# Designing an antibody Fv against an SCP2 domain-containing protein

The target is a bacterial SCP2 domain-containing protein.

Target sequence: MTPDVIDTLITELGKSFKKGVFSAQATFYFQMGSHGATATVDGESSAFERGKTVESPDCTCQTSEEMFRKIWFEGYRPGLLDFIGGKIKTNNPLMLQQFLQAFGK

Starting Fv, numbered sequentially along each chain: VH: EVQLVESGGGLVQPGGSLRLSCAASGFTSSSSLTHWVRQAPGKGLEWVAYIILVIRYPYYADSVKGRFTISADTSKNTAYLQMNSLRAEDTAVYYCARLVLYYDEETGEEKETTYWGQGTLVTVSS VL: DIQMTQSPSSLSASVGDRVTITCRASQSIDGYLAWYQQKPGKAPKLLIYSATNLQSGVPSRFSGSRSGTDFTLTISSLQPEDFATYYCQQLSLGPSTFGQGTKVEIK

Computed backbone of the complex, before any changes:
Amino acid sequence: MTPDVIDTLITELGKSFKKGVFSAQATFYFQMGSHGATATVDGESSAFERGKTVESPDCTCQTSEEMFRKIWFEGYRPGLLDFIGGKIKTNNPLMLQQFLQAFGK
Amino acid sequence: EVQLVESGGGLVQPGGSLRLSCAASGFTSSSSLTHWVRQAPGKGLEWVAYIILVIRYPYYADSVKGRFTISADTSKNTAYLQMNSLRAEDTAVYYCARLVLYYDEETGEEKETTYWGQGTLVTVSS
Amino acid sequence: DIQMTQSPSSLSASVGDRVTITCRASQSIDGYLAWYQQKPGKAPKLLIYSATNLQSGVPSRFSGSRSGTDFTLTISSLQPEDFATYYCQQLSLGPSTFGQGTKVEIK
């Protein structure tokens, strides 16, 4: 039995959030295969909800579930070629890196 | 065969504006990145900006941030550099270059190459 | 911004010499580095991508290597057509930078 990627992500948020990486509130929408999730972070806290709960998130990210699991659980650090090739689609690559930094990379 | 042709260079006074174009032919892939790179007379290469085509996301050198805007029109296979508030130190030959990812069937690997245009001269002088 | 320190700024060499050009990054760029050759009045030409990969059509006397943040372009036996200026470029995510260039001149 394999937990879905959203359940796994929610579990990780409670373990590794680093205060101070964000100086103001930021909202993220992740589309991971057939799953979607919204994250809200600021300098003190993080919150995570299934689905798209913010109409205009500051950052959107579309990946395969496999790519997301590689990044989150296997230590893969996304680079320029992942964005050029469209394996990670986003409106803000540096903001995604900040998100990963806030959760221990 | 990919060809990149820059255009839009010329003589302009300080504070003026120019729009450079980089038209590509023989190429239709969105898995690419377009650079603008400049070279002042007798000097080395200086990166100016690039745009990641598939996500339409730009980056700029600090020396041009706020003054230059890179963009792309995929229907025309053309990238642009809008240059405003030009200064004498912007005088250079401006090259466009396009980094392209492709799949090499023999090795099973994703590889890259970079195509360059011939350059267009921008002179900023009173 | 990531600074690329390229050395030497120029060198004189004879046909047949082994030539080594180095670039040092101010922070990790993994292997995202390209080497270019440029002749007077011409656009740059890609020689090496991703630090070590020889571009198709480039002679095998050219090679690239990496040790941490130090990158090296080597020409094993210099030919007359290799007298040119060489540049490295870092291509990590974010703003890109070139090294200052190395002019290779005939002795």

Every structure and outcome here is a computed prediction, not a laboratory measurement.

## 1. VH positions 32, 59 and 101

What do arginine in place of VH Ser32, lysine in place of VH Tyr59 and arginine in place of VH Leu101 do to binding?

Prediction: They weaken it, so the starting design remains the current lead. Arg101 leaves target Ile84 for Leu81 and forms a salt bridge with Asp82, but sits near the like-charged Lys87. Lys59 only grazes target Leu94, where tyrosine packed, and position 32 still just brushes Ile84. Lost hydrophobic packing and charge repulsion may outweigh the salt bridge, though no replacement is tested alone.

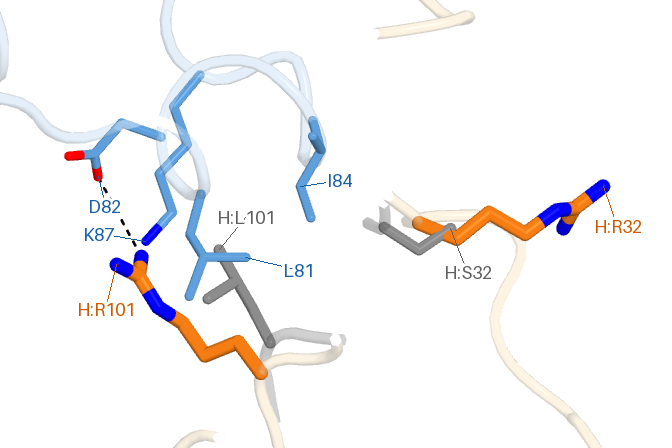
VH Arg101 and Arg32 (orange) near target Leu81, Asp82, Ile84 and Lys87 (blue), with the old side chains (gray) laid onto the new pose. Each close-up shows one of several predicted models, with close polar atoms joined by dashes; a bond that most other predictions lack is treated as absent in the text.

## 2. VL position 94

Could arginine in place of VL Gly94 weaken the interaction with the target?

Prediction: Yes, it likely does, and it is set aside. This CDR-L3 glycine has no steady contact, and arginine barely reaches target Gln97. Meanwhile VH Ile52 loses target Leu80 and VH Ile55 loses Phe83, suggesting that in this setting the long side chain disturbs packing for little return.

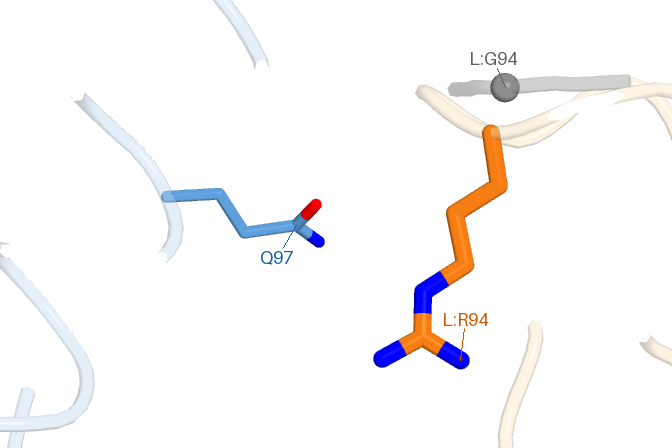
Arginine in place of VL Gly94, beside target Gln97.

## 3. VH positions 30, 33 and 112

How do isoleucine in place of VH Ser30, valine in place of VH Leu33 and methionine in place of VH Glu112 change affinity?

Prediction: They probably lower it sharply, and no reliable complex emerges. In the current lead, Leu33 packs against target Leu80 and Ile84, Glu112 skims Leu81, and Ser30 has no steady partner. The shorter valine might fall short of that hydrophobic patch, but the cause is unresolved.

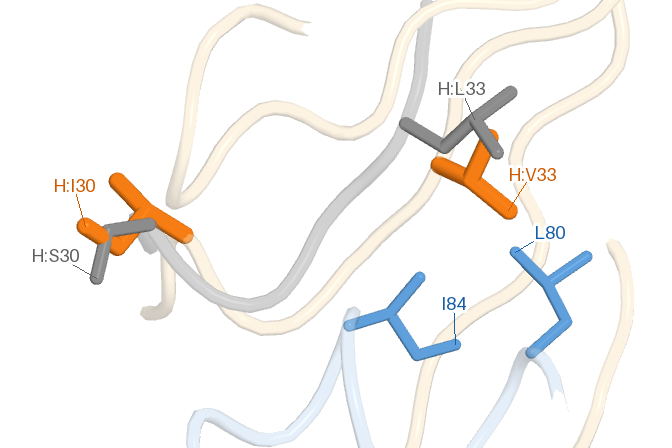
Valine in place of VH Leu33 and isoleucine in place of VH Ser30, with target Leu80 and Ile84.

## 4. VL positions 32, 33 and 91

What do tryptophan in place of VL Tyr32, phenylalanine in place of VL Leu33 and threonine in place of VL Leu91 do to binding?

Prediction: They weaken it greatly, leaving the binding mode uncertain. Tyr32 ordinarily rests on target Leu81, Leu91 grazes Leu80, and Leu33 makes no steady contact. Two larger aromatics could crowd CDR-L1, although the threonine may also contribute.

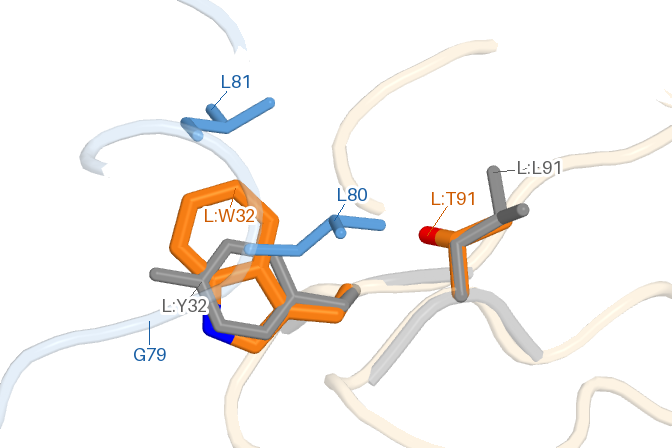
VL Trp32 and Thr91, laid onto the earlier pose near target Gly79, Leu80 and Leu81.

## 5. VH position 31

Could alanine in place of VH Ser31 weaken the interaction?

Prediction: Unlikely; it should stay similar, and the current lead stands. Both small residues in CDR-H1 lightly touch target Ile84 and Gly85, so the serine hydroxyl appears to add little.

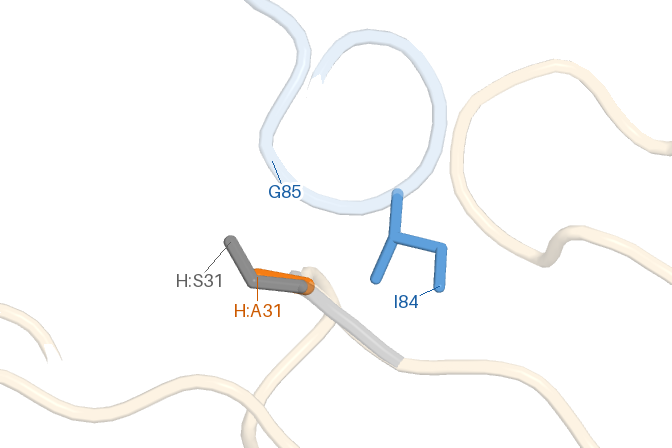
Alanine in place of VH Ser31, beside target Ile84 and Gly85.

## 6. VH position 57

How does phenylalanine in place of VH Tyr57 change affinity?

Prediction: It probably leaves it unchanged, and tyrosine stays. The CDR-H2 ring still lies against target Asn91, Asn92 and Pro93, while the hydrogen bond to Asn92 disappears. The ring seems to matter more than that bond.

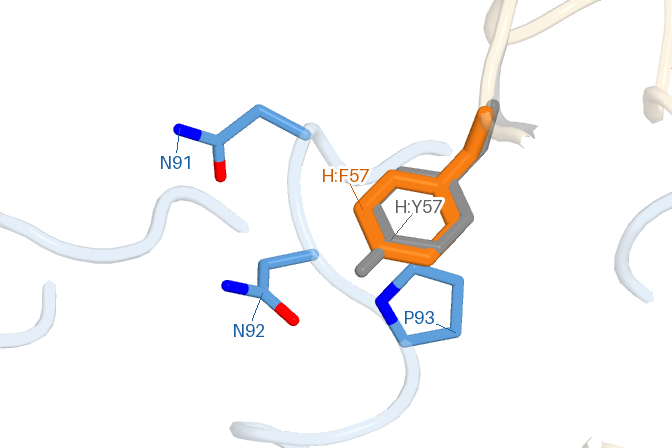
Phenylalanine in place of VH Tyr57, with target Asn91, Asn92 and Pro93.

## 7. VH positions 52, 55 and 101

What do proline in place of VH Ile52, leucine in place of VH Ile55 and methionine in place of VH Leu101 do to binding?

Prediction: They weaken it severely, and the Fv cannot be placed with confidence. In the current lead, Ile52 covers target Leu80, Phe83 and Ile84; Ile55 meets Phe83, Lys89, Thr90 and Pro93; and Leu101 touches Ile84. All three replacements are nonpolar, so shape or backbone geometry is the likelier problem.

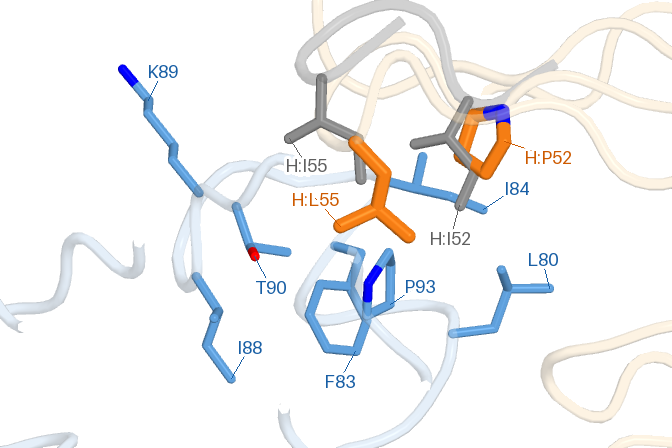
VH Leu55 and Pro52, laid onto the earlier pose near target Leu80, Phe83, Ile84, Lys89 and Pro93.

## 8. VH position 31

Could asparagine in place of VH Ser31 weaken the interaction?

Prediction: Unlikely; it should strengthen it, and this variant becomes the current lead. Where serine only skims target Ile84 and Gly85, asparagine settles against Gly85. Glycine leaves its backbone accessible, so a closer fit there may explain the gain.

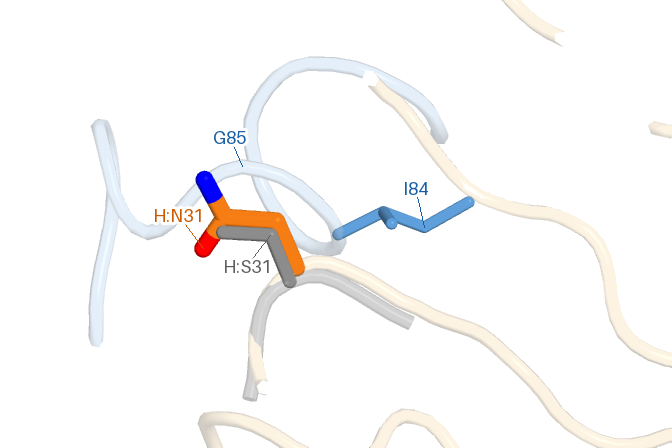
Asparagine in place of VH Ser31, beside target Ile84 and Gly85.

## 9. VH position 54 and VL positions 94 and 95

How do threonine in place of VH Val54, arginine in place of VL Gly94 and glycine in place of VL Pro95 change affinity?

Prediction: They probably raise it, and all three join Asn31 in the current lead. Valine rests on target Lys89, whereas the similarly sized threonine packs against Ile84 and hydrogen-bonds to its backbone. Arg94 now lies against target Leu94, while position 95 still has no steady contact. VL Leu91 and Leu93 take up target Leu80 as VH Tyr50 and Ile52 release it, and Ile52 also leaves Phe83.

Arg94 alone is unfavorable in variant 2, so context seems to matter. Perhaps the flexible glycine lets CDR-L3 accommodate it, but no single replacement can claim the gain.

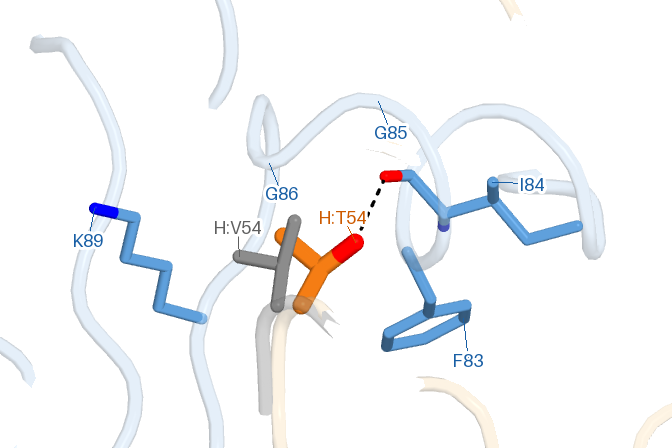
Threonine in place of VH Val54, with target Phe83, Ile84, Gly85, Gly86 and Lys89.

## 10. VH position 57

What does asparagine in place of VH Tyr57 do to binding?

Prediction: It weakens it, and tyrosine stays. Both residues touch target Pro93, and VH Thr54 even gains contact with Gly86 and a hydrogen bond to the Phe83 backbone. The contacts alone do not explain the loss; a small amide may cover proline less well than an aromatic ring.

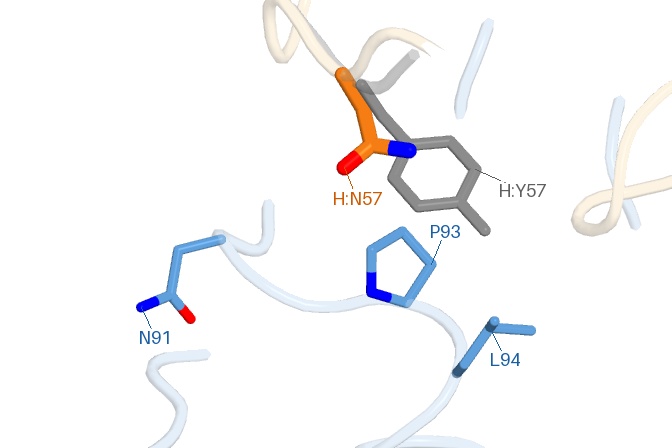
Asparagine in place of VH Tyr57, with target Asn91, Pro93 and Leu94.

## 11. VL position 93

Could lysine in place of VL Leu93 weaken the interaction?

Prediction: Yes, it likely does, so leucine is kept. Leucine nestles among target Leu80, Phe83, Pro93 and Gln97, while lysine retains only Phe83 and Gln97. This largely nonpolar helical surface presumably suits a branched hydrocarbon better than a charged chain.

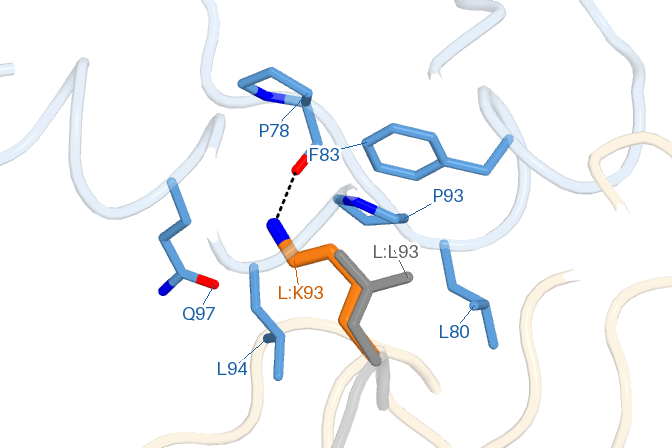
Lysine in place of VL Leu93, with target Leu80, Phe83, Pro93 and Gln97.

## 12. VH position 30

How does aspartate in place of VH Ser30 change affinity?

Prediction: It probably leaves it unchanged, and serine remains. Neither residue steadily contacts the target, so the added charge has no evident partner.

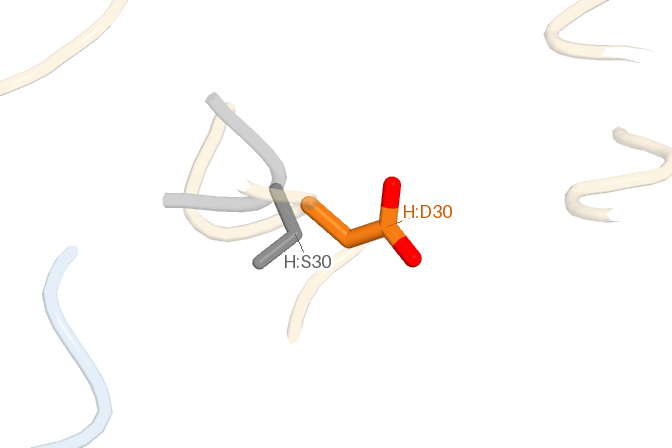
Aspartate in place of VH Ser30, with no target residue close enough to draw.

## 13. VH position 31

What does serine in place of VH Asn31 do to binding?

Prediction: Nothing notable; binding holds steady, and asparagine stays. In the current lead, Asn31 packs against target Gly85 and hydrogen-bonds to its backbone. Serine loses the bond but now keeps the packing, unlike in the starting design, which may be why reversing variant 8 costs so little.

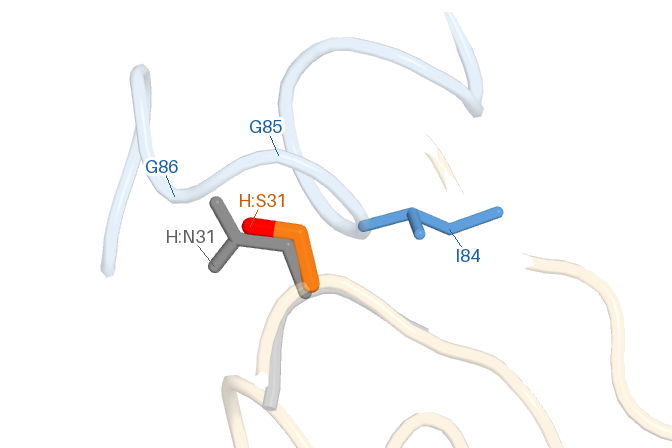
Serine in place of VH Asn31, with target Ile84, Gly85 and Gly86.

## 14. VH positions 32, 55 and 112

Could methionine in place of VH Ser32, histidine in place of VH Ile55 and tyrosine in place of VH Glu112 weaken the interaction?

Prediction: Yes, likely by a large margin. His55 keeps target Lys89 and hydrogen-bonds to the Thr90 backbone, but gives up Phe83 and Pro93; VH Thr54 also stops packing against Ile84. Met32 barely meets Ile84, as serine did, and Tyr112 firms up a faint contact with Leu81. The hydrophobic losses around CDR-H2 plausibly dominate, though the effects are not separated.

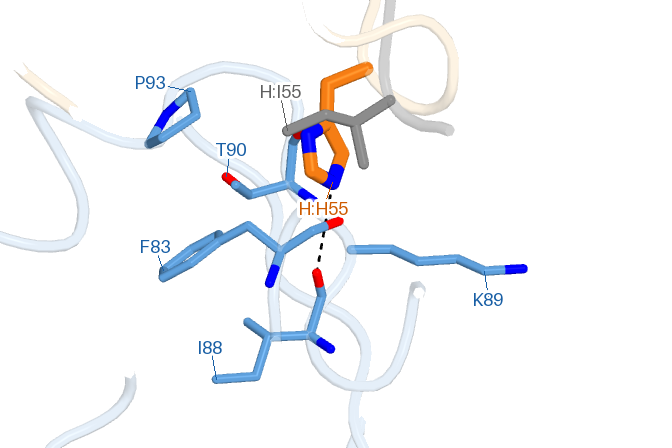
Histidine in place of VH Ile55, with target Phe83, Lys89, Thr90 and Pro93.

## 15. VH positions 33, 54 and 55

How do arginine in place of VH Leu33, methionine in place of VH Thr54 and proline in place of VH Ile55 change affinity?

Prediction: They probably lower it steeply, with no dependable bound structure. Leu33 and Thr54 normally meet target Ile84, and Ile55 spans Phe83, Lys89 and Pro93. Arginine brings charge to a nonpolar patch, methionine lacks threonine's hydroxyl, and proline constrains the loop; any could be responsible.

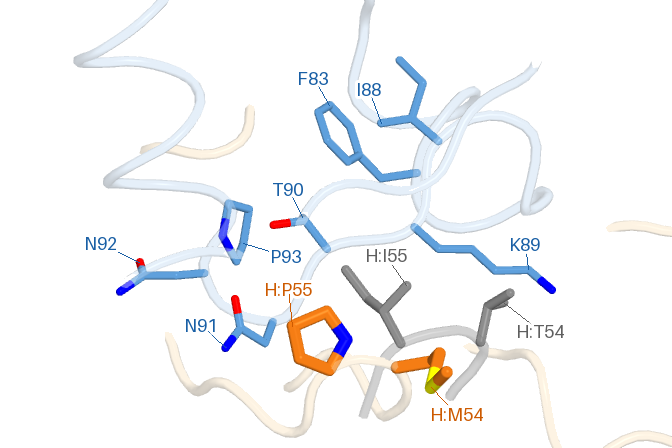
Proline in place of VH Ile55 and methionine in place of VH Thr54, with target Phe83, Lys89, Thr90 and Pro93.

## 16. VH position 31

What does tyrosine in place of VH Asn31 do to binding?

Prediction: Little; binding holds steady, and the current lead is unchanged. Tyrosine packs against target Gly85 without the backbone hydrogen bond, suggesting that this position has room for bulk but gains nothing from it.

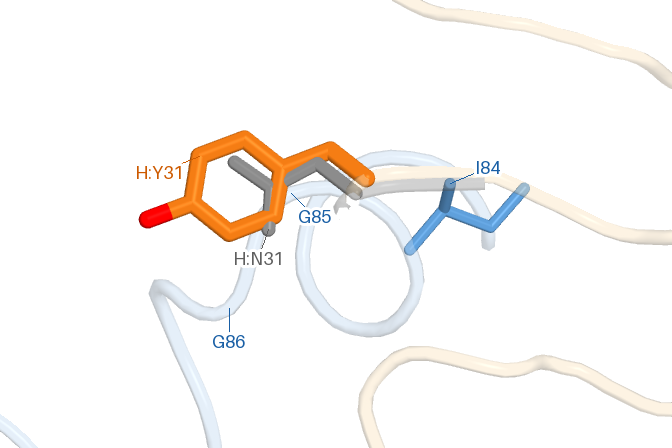
Tyrosine in place of VH Asn31, with target Ile84, Gly85 and Gly86.

## 17. VH position 57

Could proline in place of VH Tyr57 weaken the interaction?

Prediction: Yes, probably severely. Proline leaves target Pro93 and merely brushes Asn91. VH Thr54 abandons Ile84, packing instead against Lys89 and hydrogen-bonding to the backbones of Phe83 and Thr90. Beyond removing the aromatic ring, proline appears to reshape CDR-H2.

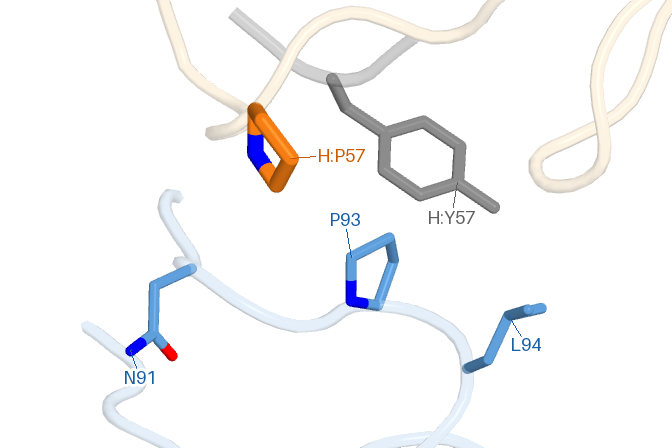
Proline in place of VH Tyr57, with target Asn91, Pro93 and Leu94.

## 18. VH position 31

How does alanine in place of VH Asn31 change affinity?

Prediction: It probably leaves it unchanged, and asparagine is retained. Alanine also packs against target Gly85 without the hydrogen bond, reinforcing the inference that this bond is dispensable in the current lead.

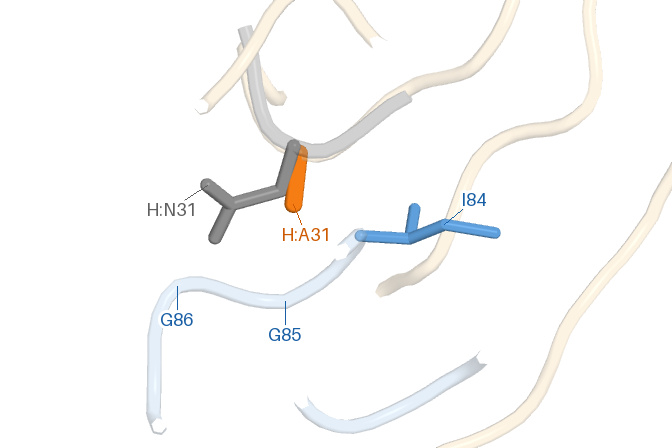
Alanine in place of VH Asn31, with target Ile84, Gly85 and Gly86.

## What the predictions favor

The best design is variant 9, carrying VH Asn31 and Thr54 with VL Arg94 and Gly95. It is predicted to bind far better than the start, through a confidently modelled interface.

Final sequence: VH: EVQLVESGGGLVQPGGSLRLSCAASGFTSSNSLTHWVRQAPGKGLEWVAYIILTIRYPYYADSVKGRFTISADTSKNTAYLQMNSLRAEDTAVYYCARLVLYYDEETGEEKETTYWGQGTLVTVSS VL: DIQMTQSPSSLSASVGDRVTITCRASQSIDGYLAWYQQKPGKAPKLLIYSATNLQSGVPSRFSGSRSGTDFTLTISSLQPEDFATYYCQQLSLRGSTFGQGTKVEIK

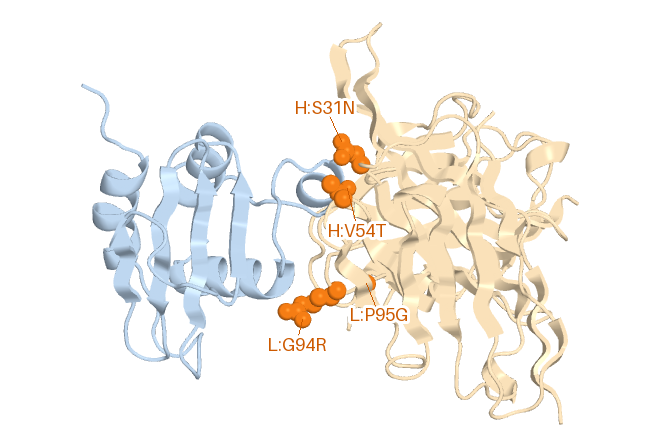
The final complex, with the target pale blue, the binder pale orange and side chains that differ from the start as orange spheres.

The predictions favor nonpolar cover for the target's helical Leu80, Leu81, Phe83, Ile84 and Pro93. VH Leu33, Ile52 and Leu101 surround Ile84; VH Ile55 and VL Leu93 share Phe83 and Pro93; and VL Leu91 and Tyr32 meet Leu80 and Leu81, respectively. VH 57 favors an aromatic ring, whereas VH 31 tolerates varied side chains against Gly85.

Salt bridges join VL Asp30 to target Arg77 and VH Glu110 to target Lys87, both in target loops, though neither is tested directly. VH Thr54, which bonds to the Ile84 backbone, and VL Arg94 and Gly95 are supported only as a set.

The predictions disfavor lysine at VL 93, asparagine or proline at VH 57, and VL Arg94 on its own. More tentatively, they argue against other prolines in CDR-H2 and against trading hydrophobic packing for new salt bridges or hydrogen bonds.